The target was a histidine kinase from Lysobacter.

Target sequence: MSVPLDDATERQWRHGLRNELNVITMAVSTALAMLDHGAEPERIREHLKRAEAGCKRCRTMVMDPRDAAEHP

Starting antibody Fv, numbered sequentially along each chain: VH: EVQLVQSGAEVKKPGESLKISCKGSGYSFTYSFVGWVRQMPGKGLEWMGIILPYRSVTRYSPSFQGQVTISADKSISTAYLQWSSLKASDTAMYYCARDVDDDDYFGALDYWGQGTLVTVSS VL: QSVLTQPPSVSGAPGQRVTISCTGSSSKIGAGNYVHWYQQLPGTAPKLLIYGNNKRPSGVPDRFSGSKSGTSASLAITGLQSEDEADYYCQSANFSTFLAVFGGGTKLTVL

Predicted starting complex, target first:
């Protein structure tokens, strides 16, 4: 569907994307800090998986913005 | 010994800006989350947000997103909480605290600063 | 705006056992969330009492214990002492969102 989002729906969509990007960024930064500090590889892998999951959610939100805004 | 030492009490007027500080020592400040917690007079604890000083990434409670800024300067082991325009409703005790040094857990605040009392009145 | 519910107050006599509940939605207390507990004595900063649902930090007496089941968590205090009179807070924290929230607090009175 190519109908433009109204202003309220677009704000909800952008808010959801920002939240997911914040999760991704924190997960990656935590993984990098753990790598530099010598944490166990499994703990680092867990945070990288959190970042990957966040990226997949962002992709879904970009592919279907109306559904993402209506079902946050 | 792990310590978090906060800046002193503040008396401000509505509309003024403010930046309070939290200096950590005795642990690896760069690699530990620092959280900020508000306690309004006679009320409970409110989680405001955290920062990981390593790359200065932050997460905010939805209630505080856009209301305050959390930052850090890892070169001096100091975290900050900052308002661009204070309101009377910002009157509260503000605590900083570090996250427990246990990679399996998140959000457990094991060492706390002494608190910074911020009073905002006309 | 607490989404974690604690009783406003509990009381007990010296030597008795008391429990403090912390309930919330499955998104706040269910799988993927850890519950931590804090003690706040009057006029002081909070102190971590229990973390990771049931772990005690060094220096916390073993008469304090925590548990979590379903959408509920509980702090138990046995052998109640006058110095236990304080406010107690639960906190839910989530490693997948990097967010946390405190309960409304419980005032414990030692009779």
């Amino acid at each position: 569907m190519s109908v433009p989002l109204d202003d309220a729906t677009e704000r909800q969509w952008r808010h959801g994307l920002r939240n997911e990007l914040n999760v991704i960024t924190m997960a990656v930064s935590t993984a990098l800090a753990m790598l530099d500090h010598g944490a166990e590889p499994e703990r680092i892998r867990e945070h990288l998986k959190r970042a990957e999951a966040g990226c997949k959610r962002c992709r879904t939100m970009v592919m279907d913005p109306r559904d993402a805004a209506e079902h946050p | 010994e792990v310590q978090l030492v906060q800046s002193g009490a503040e008396v401000k007027k509505p509309g003024e800006s403010l930046k309070i500080s939290c200096k950590g020592s005795g642990y690896s400040f760069t690699y530990s989350f620092v959280g900020w917690v508000r306690q309004m007079p006679g009320k409970g604890l409110e989680w405001m947000g955290i920062i990981l000083p390593y790359r200065s990434v932050t997460r905010y409670s939805p209630s505080f997103q856009g209301q305050v800024t959390i930052s850090a300067d890892k070169s001096i082991s100091t975290a900050y909480l900052q308002w661009s325009s204070l309101k009377a409703s910002d009157t509260a005790m503000y605590y900083c605290a570090r996250d427990v040094d246990d990679d399996d857990y998140f959000g457990a605040l094991d060492y706390w600063g002494q608190g910074t009392l911020v009073t905002v009145s006309s | 705006q607490s989404v974690l519910t604690q009783p406003p107050s509990v009381s007990g006599a010296p030597g008795q056992r008391v429990t403090i509940s912390c309930t919330g939605s499955s998104s706040k207390i269910g799988a993927g969330n850890y519950v931590h507990w804090y003690q706040q004595l009057p006029g002081t900063a909070p102190k971590l009492l229990i973390y990771g649902n049931n772990k005690r930090p060094s220096g916390v007496p073993d008469r304090f214990s925590g548990s979590k089941s379903g959408t509920s968590a509980s702090l138990a205090i046995t052998g109640l002492q006058s110095e236990d009179e304080a406010d107690y807070y639960c906190q839910s924290a989530n490693f997948s969102t990097f967010l946390a929230v405190f309960g409304g607090g419980t005032k414990l009175t030692v009779l």

All structures and binding effects described here were inferred by computation, not observed.

In the first design, VH T30G with VL F95T was predicted to hinder binding, so the starting Fv remained the current lead. VL F95 had packed against target H47 and R50, with a backbone hydrogen bond to the latter, whereas VH T30 had no stable contact. The variant could not be placed reliably, and the two effects could not be separated.

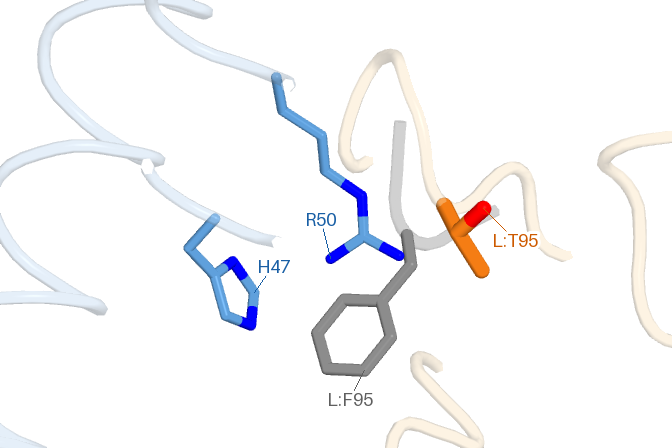
VL F95T near target H47 and R50, with the old side chain gray, the new one orange and target residues blue. The close-ups each come from a single predicted structure, whose polar contacts are dashed; the text goes by what most predictions agree on, which may be fewer bonds.

The complex bearing VH R55K and VL S96Q was predicted to be looser than that of the current lead. VH R55 had rested on target L32, while VL S96 had only grazed target V23 and R50. Lysine kept the charge but shortened the reach; without a dependable pose, its share of the loss was unclear.

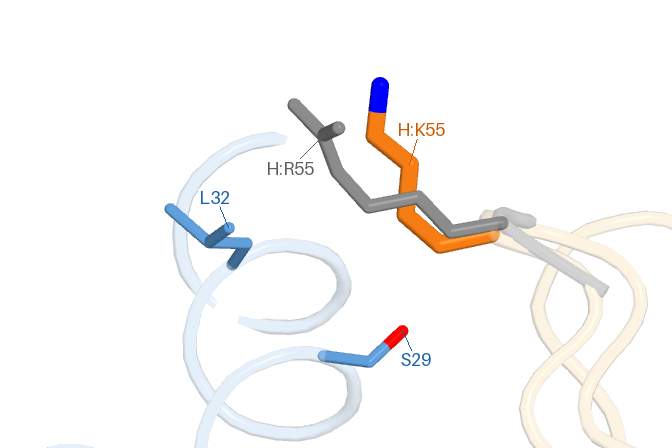
VH R55K, overlaid on the earlier pose, with target S29 and L32.

The sequence containing VH R55K and VL F95T was modelled as binding far more loosely. No convincing complex emerged. Packing against target L32, H47 and R50 may have been disturbed at once, although neither mutation was tested alone.

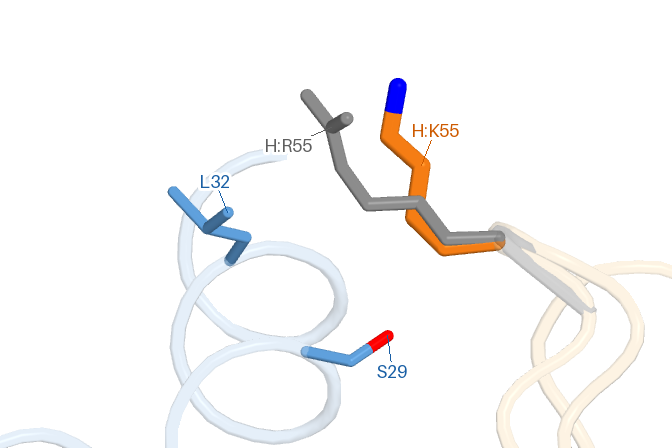
VH R55K beside target S29 and L32, superimposed on the earlier pose.

Against the target, the VH T30G and VH V57I variant was predicted to perform far worse than the current lead. VH V57 had sat against target T25, M26 and S29, a helical surface where an extra carbon might fit poorly. The variant's placement was too uncertain to confirm this.

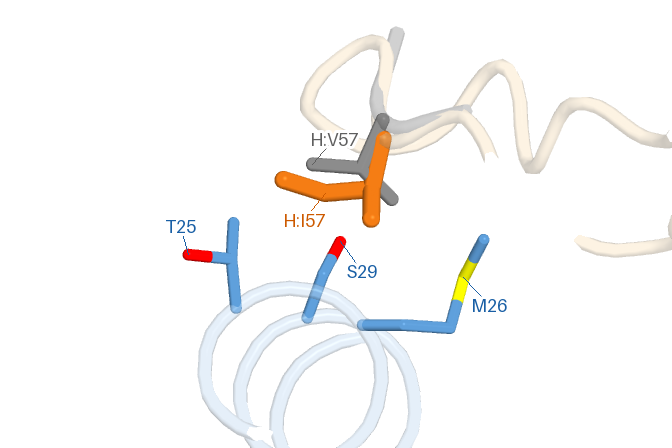
VH V57I, overlaid on the earlier pose, with target T25, M26 and S29.

On its own, VL S96V was predicted to hinder binding severely. The serine's faint contacts with target V23 and R50 did not explain so large a loss, and no reliable pose was found. A branched, nonpolar side chain may have distorted CDR-L3.

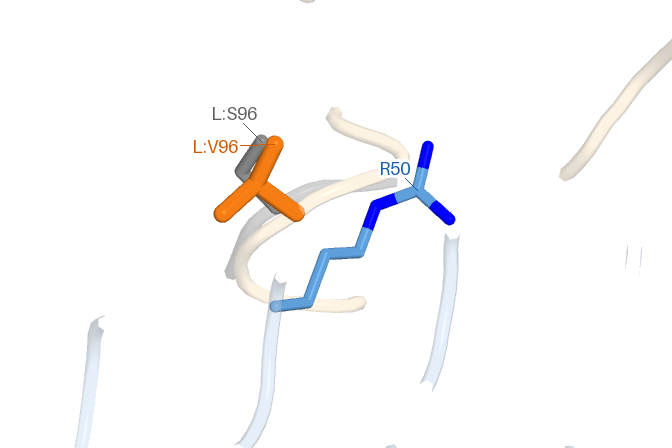
VL S96V beside target R50, superimposed on the earlier pose.

With VH Y54R and VH D103F, the complex was expected to be far looser. VH Y54 had covered target L32, A33 and D36, hydrogen-bonding to the last, and VH D103 had lain against target M34 and R43. Losing either the tyrosine or an acid near that arginine could have been costly, but the new contacts were unresolved.

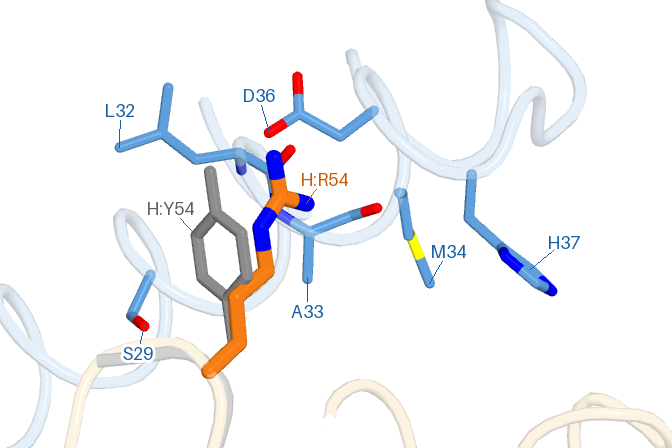
VH Y54R, overlaid on the earlier pose, with target residues including L32, A33 and D36.

The sequence containing VH R55T and VL S96D was computed to bind more loosely, with no settled pose. Threonine offered less reach toward target L32, and an aspartate near target R50 brought no net gain in this pairing, despite their opposite charges.

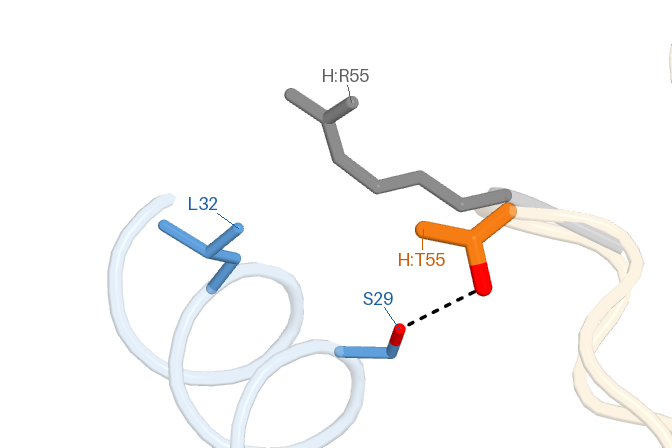
VH R55T with target S29 and L32.

The VH D103H variant was predicted to perform on par with the current lead and was not retained. The aspartate had packed against target M34 and R43, whereas histidine only brushed R43. Elsewhere, VL F98 gained contact with target V23, and VH D104 approached the like-charged target E46. Either these changes balanced or the aspartate contributed little.

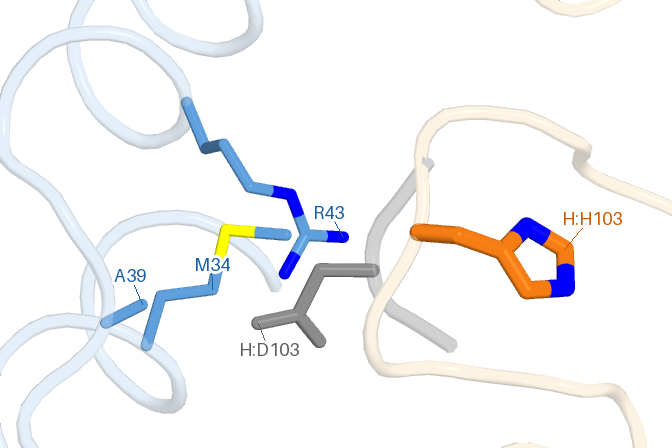
VH D103H with target M34, A39 and R43.

Together, VH F33P and VH V57Y were predicted to hinder binding greatly. Both original residues had helped surround target M26. Proline removed an aromatic ring and constrained the backbone, while tyrosine added considerable bulk. Either could have spoiled this hydrophobic cluster, though no trustworthy structure was obtained.

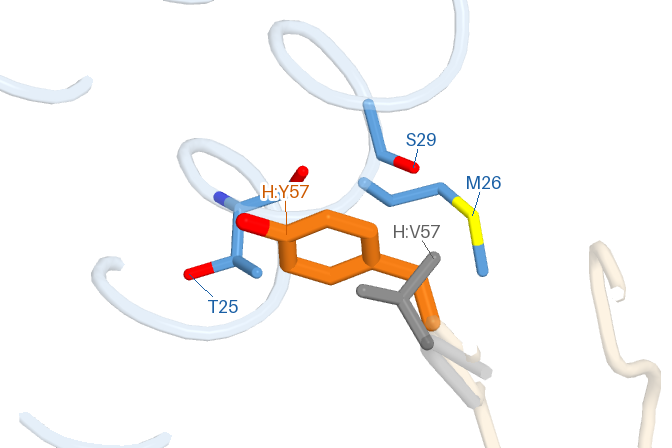
VH V57Y, overlaid on the earlier pose, with target T25, M26 and S29.

The complex bearing VH F33D and VH D104S was expected to be far looser, and its geometry remained uncertain. One mutation put a charge where VH F33 had met the nonpolar target M26; the other removed the acid that had formed a salt bridge with target R43. Neither could be blamed individually, and the starting Fv remained the current lead.

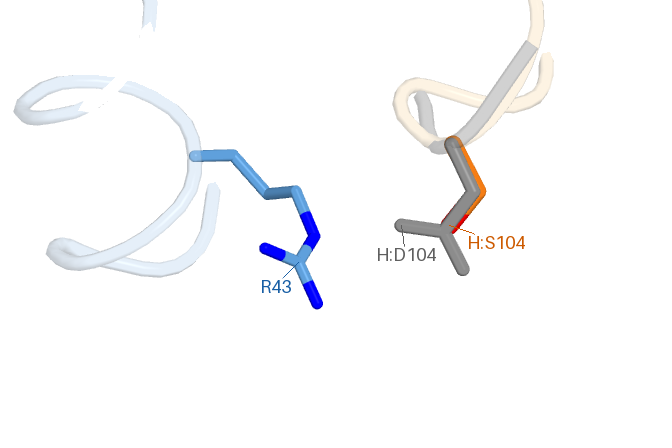
VH D104S beside target R43, superimposed on the earlier pose.

The sequence containing VH T58S and VL F98Y was predicted to bind more tightly and became the current lead. VL Y98 kept the phenylalanine's packing against target M26, A27 and H47, extended it to V23 and R50, and added a hydrogen bond to H47. VH residue 58 only skimmed target M26 before and after, and VH L52 lost contact with target S29. The contacts suggested a role for the new hydroxyl, although this design did not isolate it.

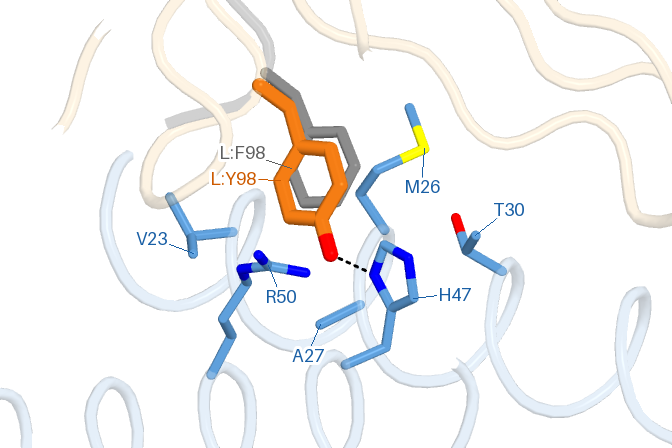
VL F98Y with target V23, M26, A27, T30, H47 and R50.

The VH V57I and VL K55N variant was predicted to perform worse than the current lead. Isoleucine met target T25, M26 and S29 just as valine had, and VL residue 55 made no lasting contact in either form. The contacts did not explain the decline.

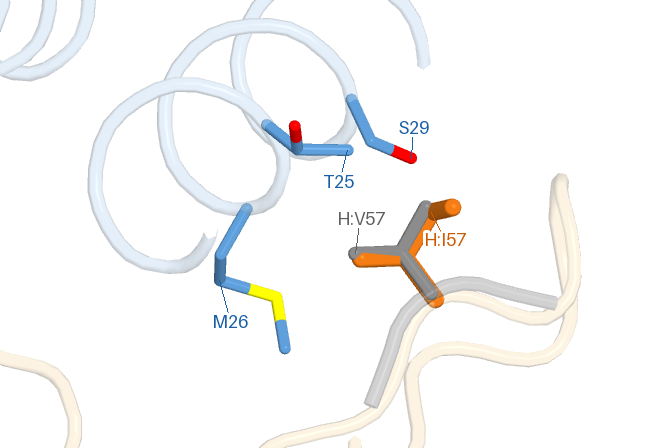
VH V57I with target T25, M26 and S29.

For this binder, VL F95T with VL S96Q was predicted to help binding, and both were carried forward. VL T95 preserved the backbone hydrogen bond to target R50 but gave up the ring's packing against it, while VL Q96 packed against that arginine, which serine had scarcely reached. Each mutation had earlier appeared in weaker designs, so the gain may have depended on this handover between neighbours or on the newly acquired VL Y98.

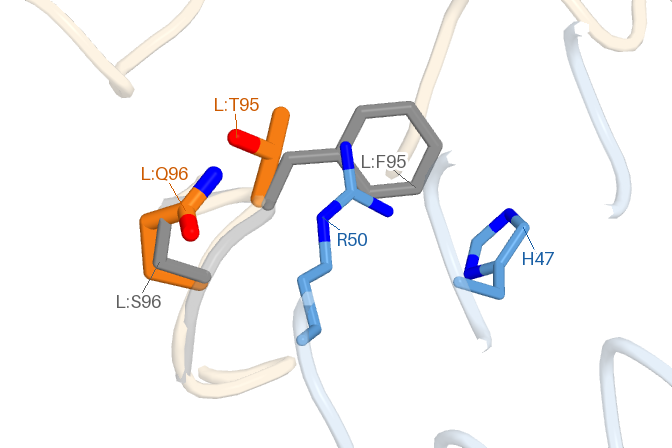
VL F95T and VL S96Q with target H47 and R50.

With the reversion VL Y98F, the complex was predicted to be far looser than with the current lead, and could no longer be modelled reliably. The tyrosine had contacted target M26, A27, H47 and R50. Because only its hydroxyl was removed, the hydrogen bond to target H47 appeared important.

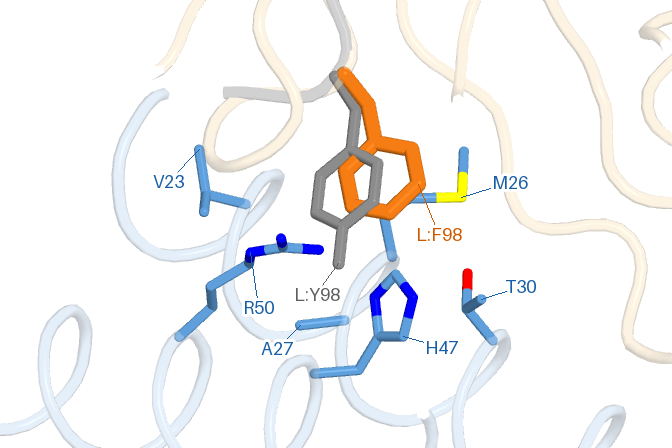
VL Y98F, overlaid on the earlier pose, with target residues including M26, A27, H47 and R50.

The sequence containing VH F29D was computed to bind more tightly and became the current lead. The phenylalanine had made no stable contact, and the aspartate merely grazed target H37. Nearby, however, VH Y31 gained packing against target M34 and A39 and a hydrogen bond to R43, while leaving D36. VH Y54 lost target L32, and VH D103 lost target M34. The benefit was probably indirect, arising from a shift in CDR-H1 that repositioned VH Y31.

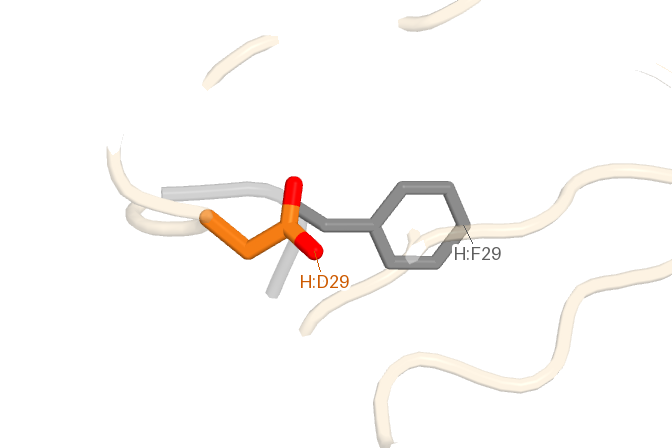
VH F29D, with no target residue near enough to be drawn.

The VH D29S and VH R55Y variant was predicted to perform far worse than the current lead. VH Y55 kept the arginine's contacts with target S29 and L32, added A33 and hydrogen-bonded to D36, but VH Y54 lost its own bond to that aspartate. VH S29 made no steady contact, and VH Y31 lost target H37 and A39, although VH T30 gained a hydrogen bond to H37. The new interactions apparently displaced more valuable ones.

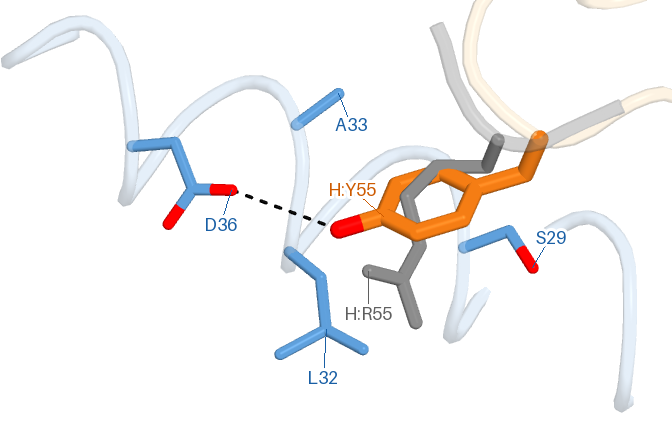
VH R55Y with target S29, L32, A33 and D36.

Tested alone, VH V57I was predicted to hinder binding. Contacts with target T25, M26 and S29 persisted, and VH F33 even gained target T30, so no lost contact explained the result. Since every design enlarging this valine had fared worse, the site seemed to prefer its compact shape.

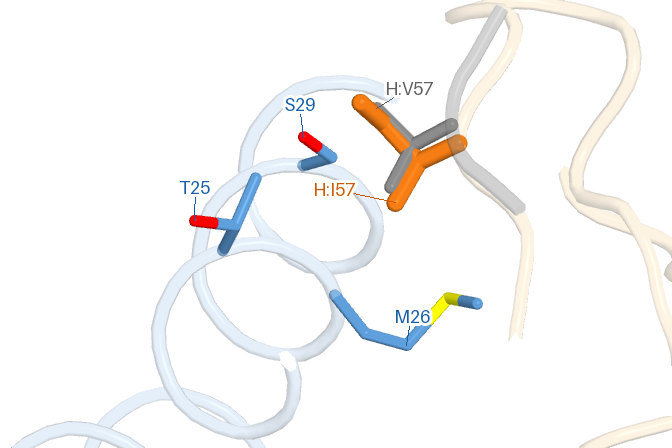
VH V57I beside target T25, M26 and S29.

When VL Y98F was introduced into the current lead, now carrying VH D29, the complex was again expected to be far looser. The tyrosine had packed against target V23, M26, A27, H47 and R50 and hydrogen-bonded to H47. Phenylalanine yielded no dependable pose, reinforcing the inference that the hydroxyl anchored CDR-L3.

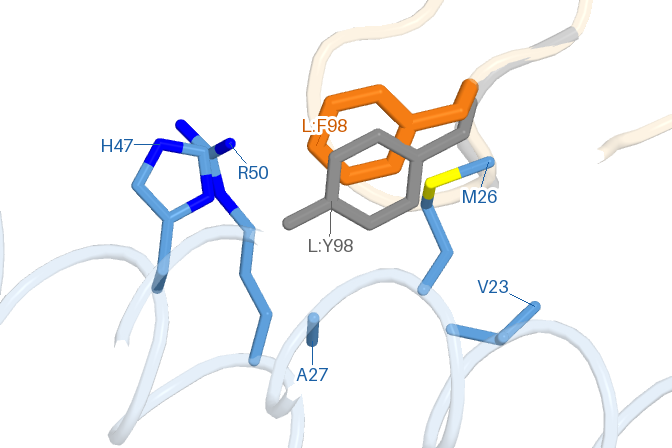
VL Y98F, overlaid on the earlier pose, with target V23, M26, A27, H47 and R50.

The best design overall thus carried VH F29D and T58S together with VL F95T, S96Q and F98Y. It was predicted to bind far better than the starting Fv, through a confidently modelled interface.

Final sequence: VH: EVQLVQSGAEVKKPGESLKISCKGSGYSDTYSFVGWVRQMPGKGLEWMGIILPYRSVSRYSPSFQGQVTISADKSISTAYLQWSSLKASDTAMYYCARDVDDDDYFGALDYWGQGTLVTVSS VL: QSVLTQPPSVSGAPGQRVTISCTGSSSKIGAGNYVHWYQQLPGTAPKLLIYGNNKRPSGVPDRFSGSKSGTSASLAITGLQSEDEADYYCQSANTQTYLAVFGGGTKLTVL

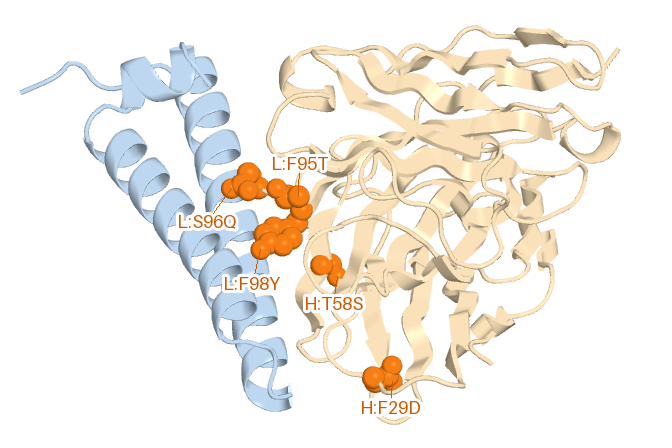
The final complex, with the target pale blue, the binder pale orange and side chains differing from the start as orange spheres.

Taken together, the predictions favored a binder that enclosed target M26 with nonpolar side chains at VH F33, I50 and V57, flanked by VH L52 on target S29 and T30, VH R55 on target S29 and L32, and VH R59 hydrogen-bonded to target N19. Tyrosines combined packing with hydrogen bonds: VH Y31 to target R43, VH Y54 to target D36 and, best supported, VL Y98 to target H47. Backbone hydrogen bonds linked VH D102 to target R43 and VL T95 to target R50. Aspartate was favored at VH 29, apparently for its effect on the loop, as was threonine at VL 95 when paired with glutamine at VL 96.

The predictions disfavored removing the VL Y98 hydroxyl, enlarging VH V57 or placing valine at VL 96. Replacing VH F33, Y54 or R55 also appeared unfavorable, although that evidence came only from paired mutations.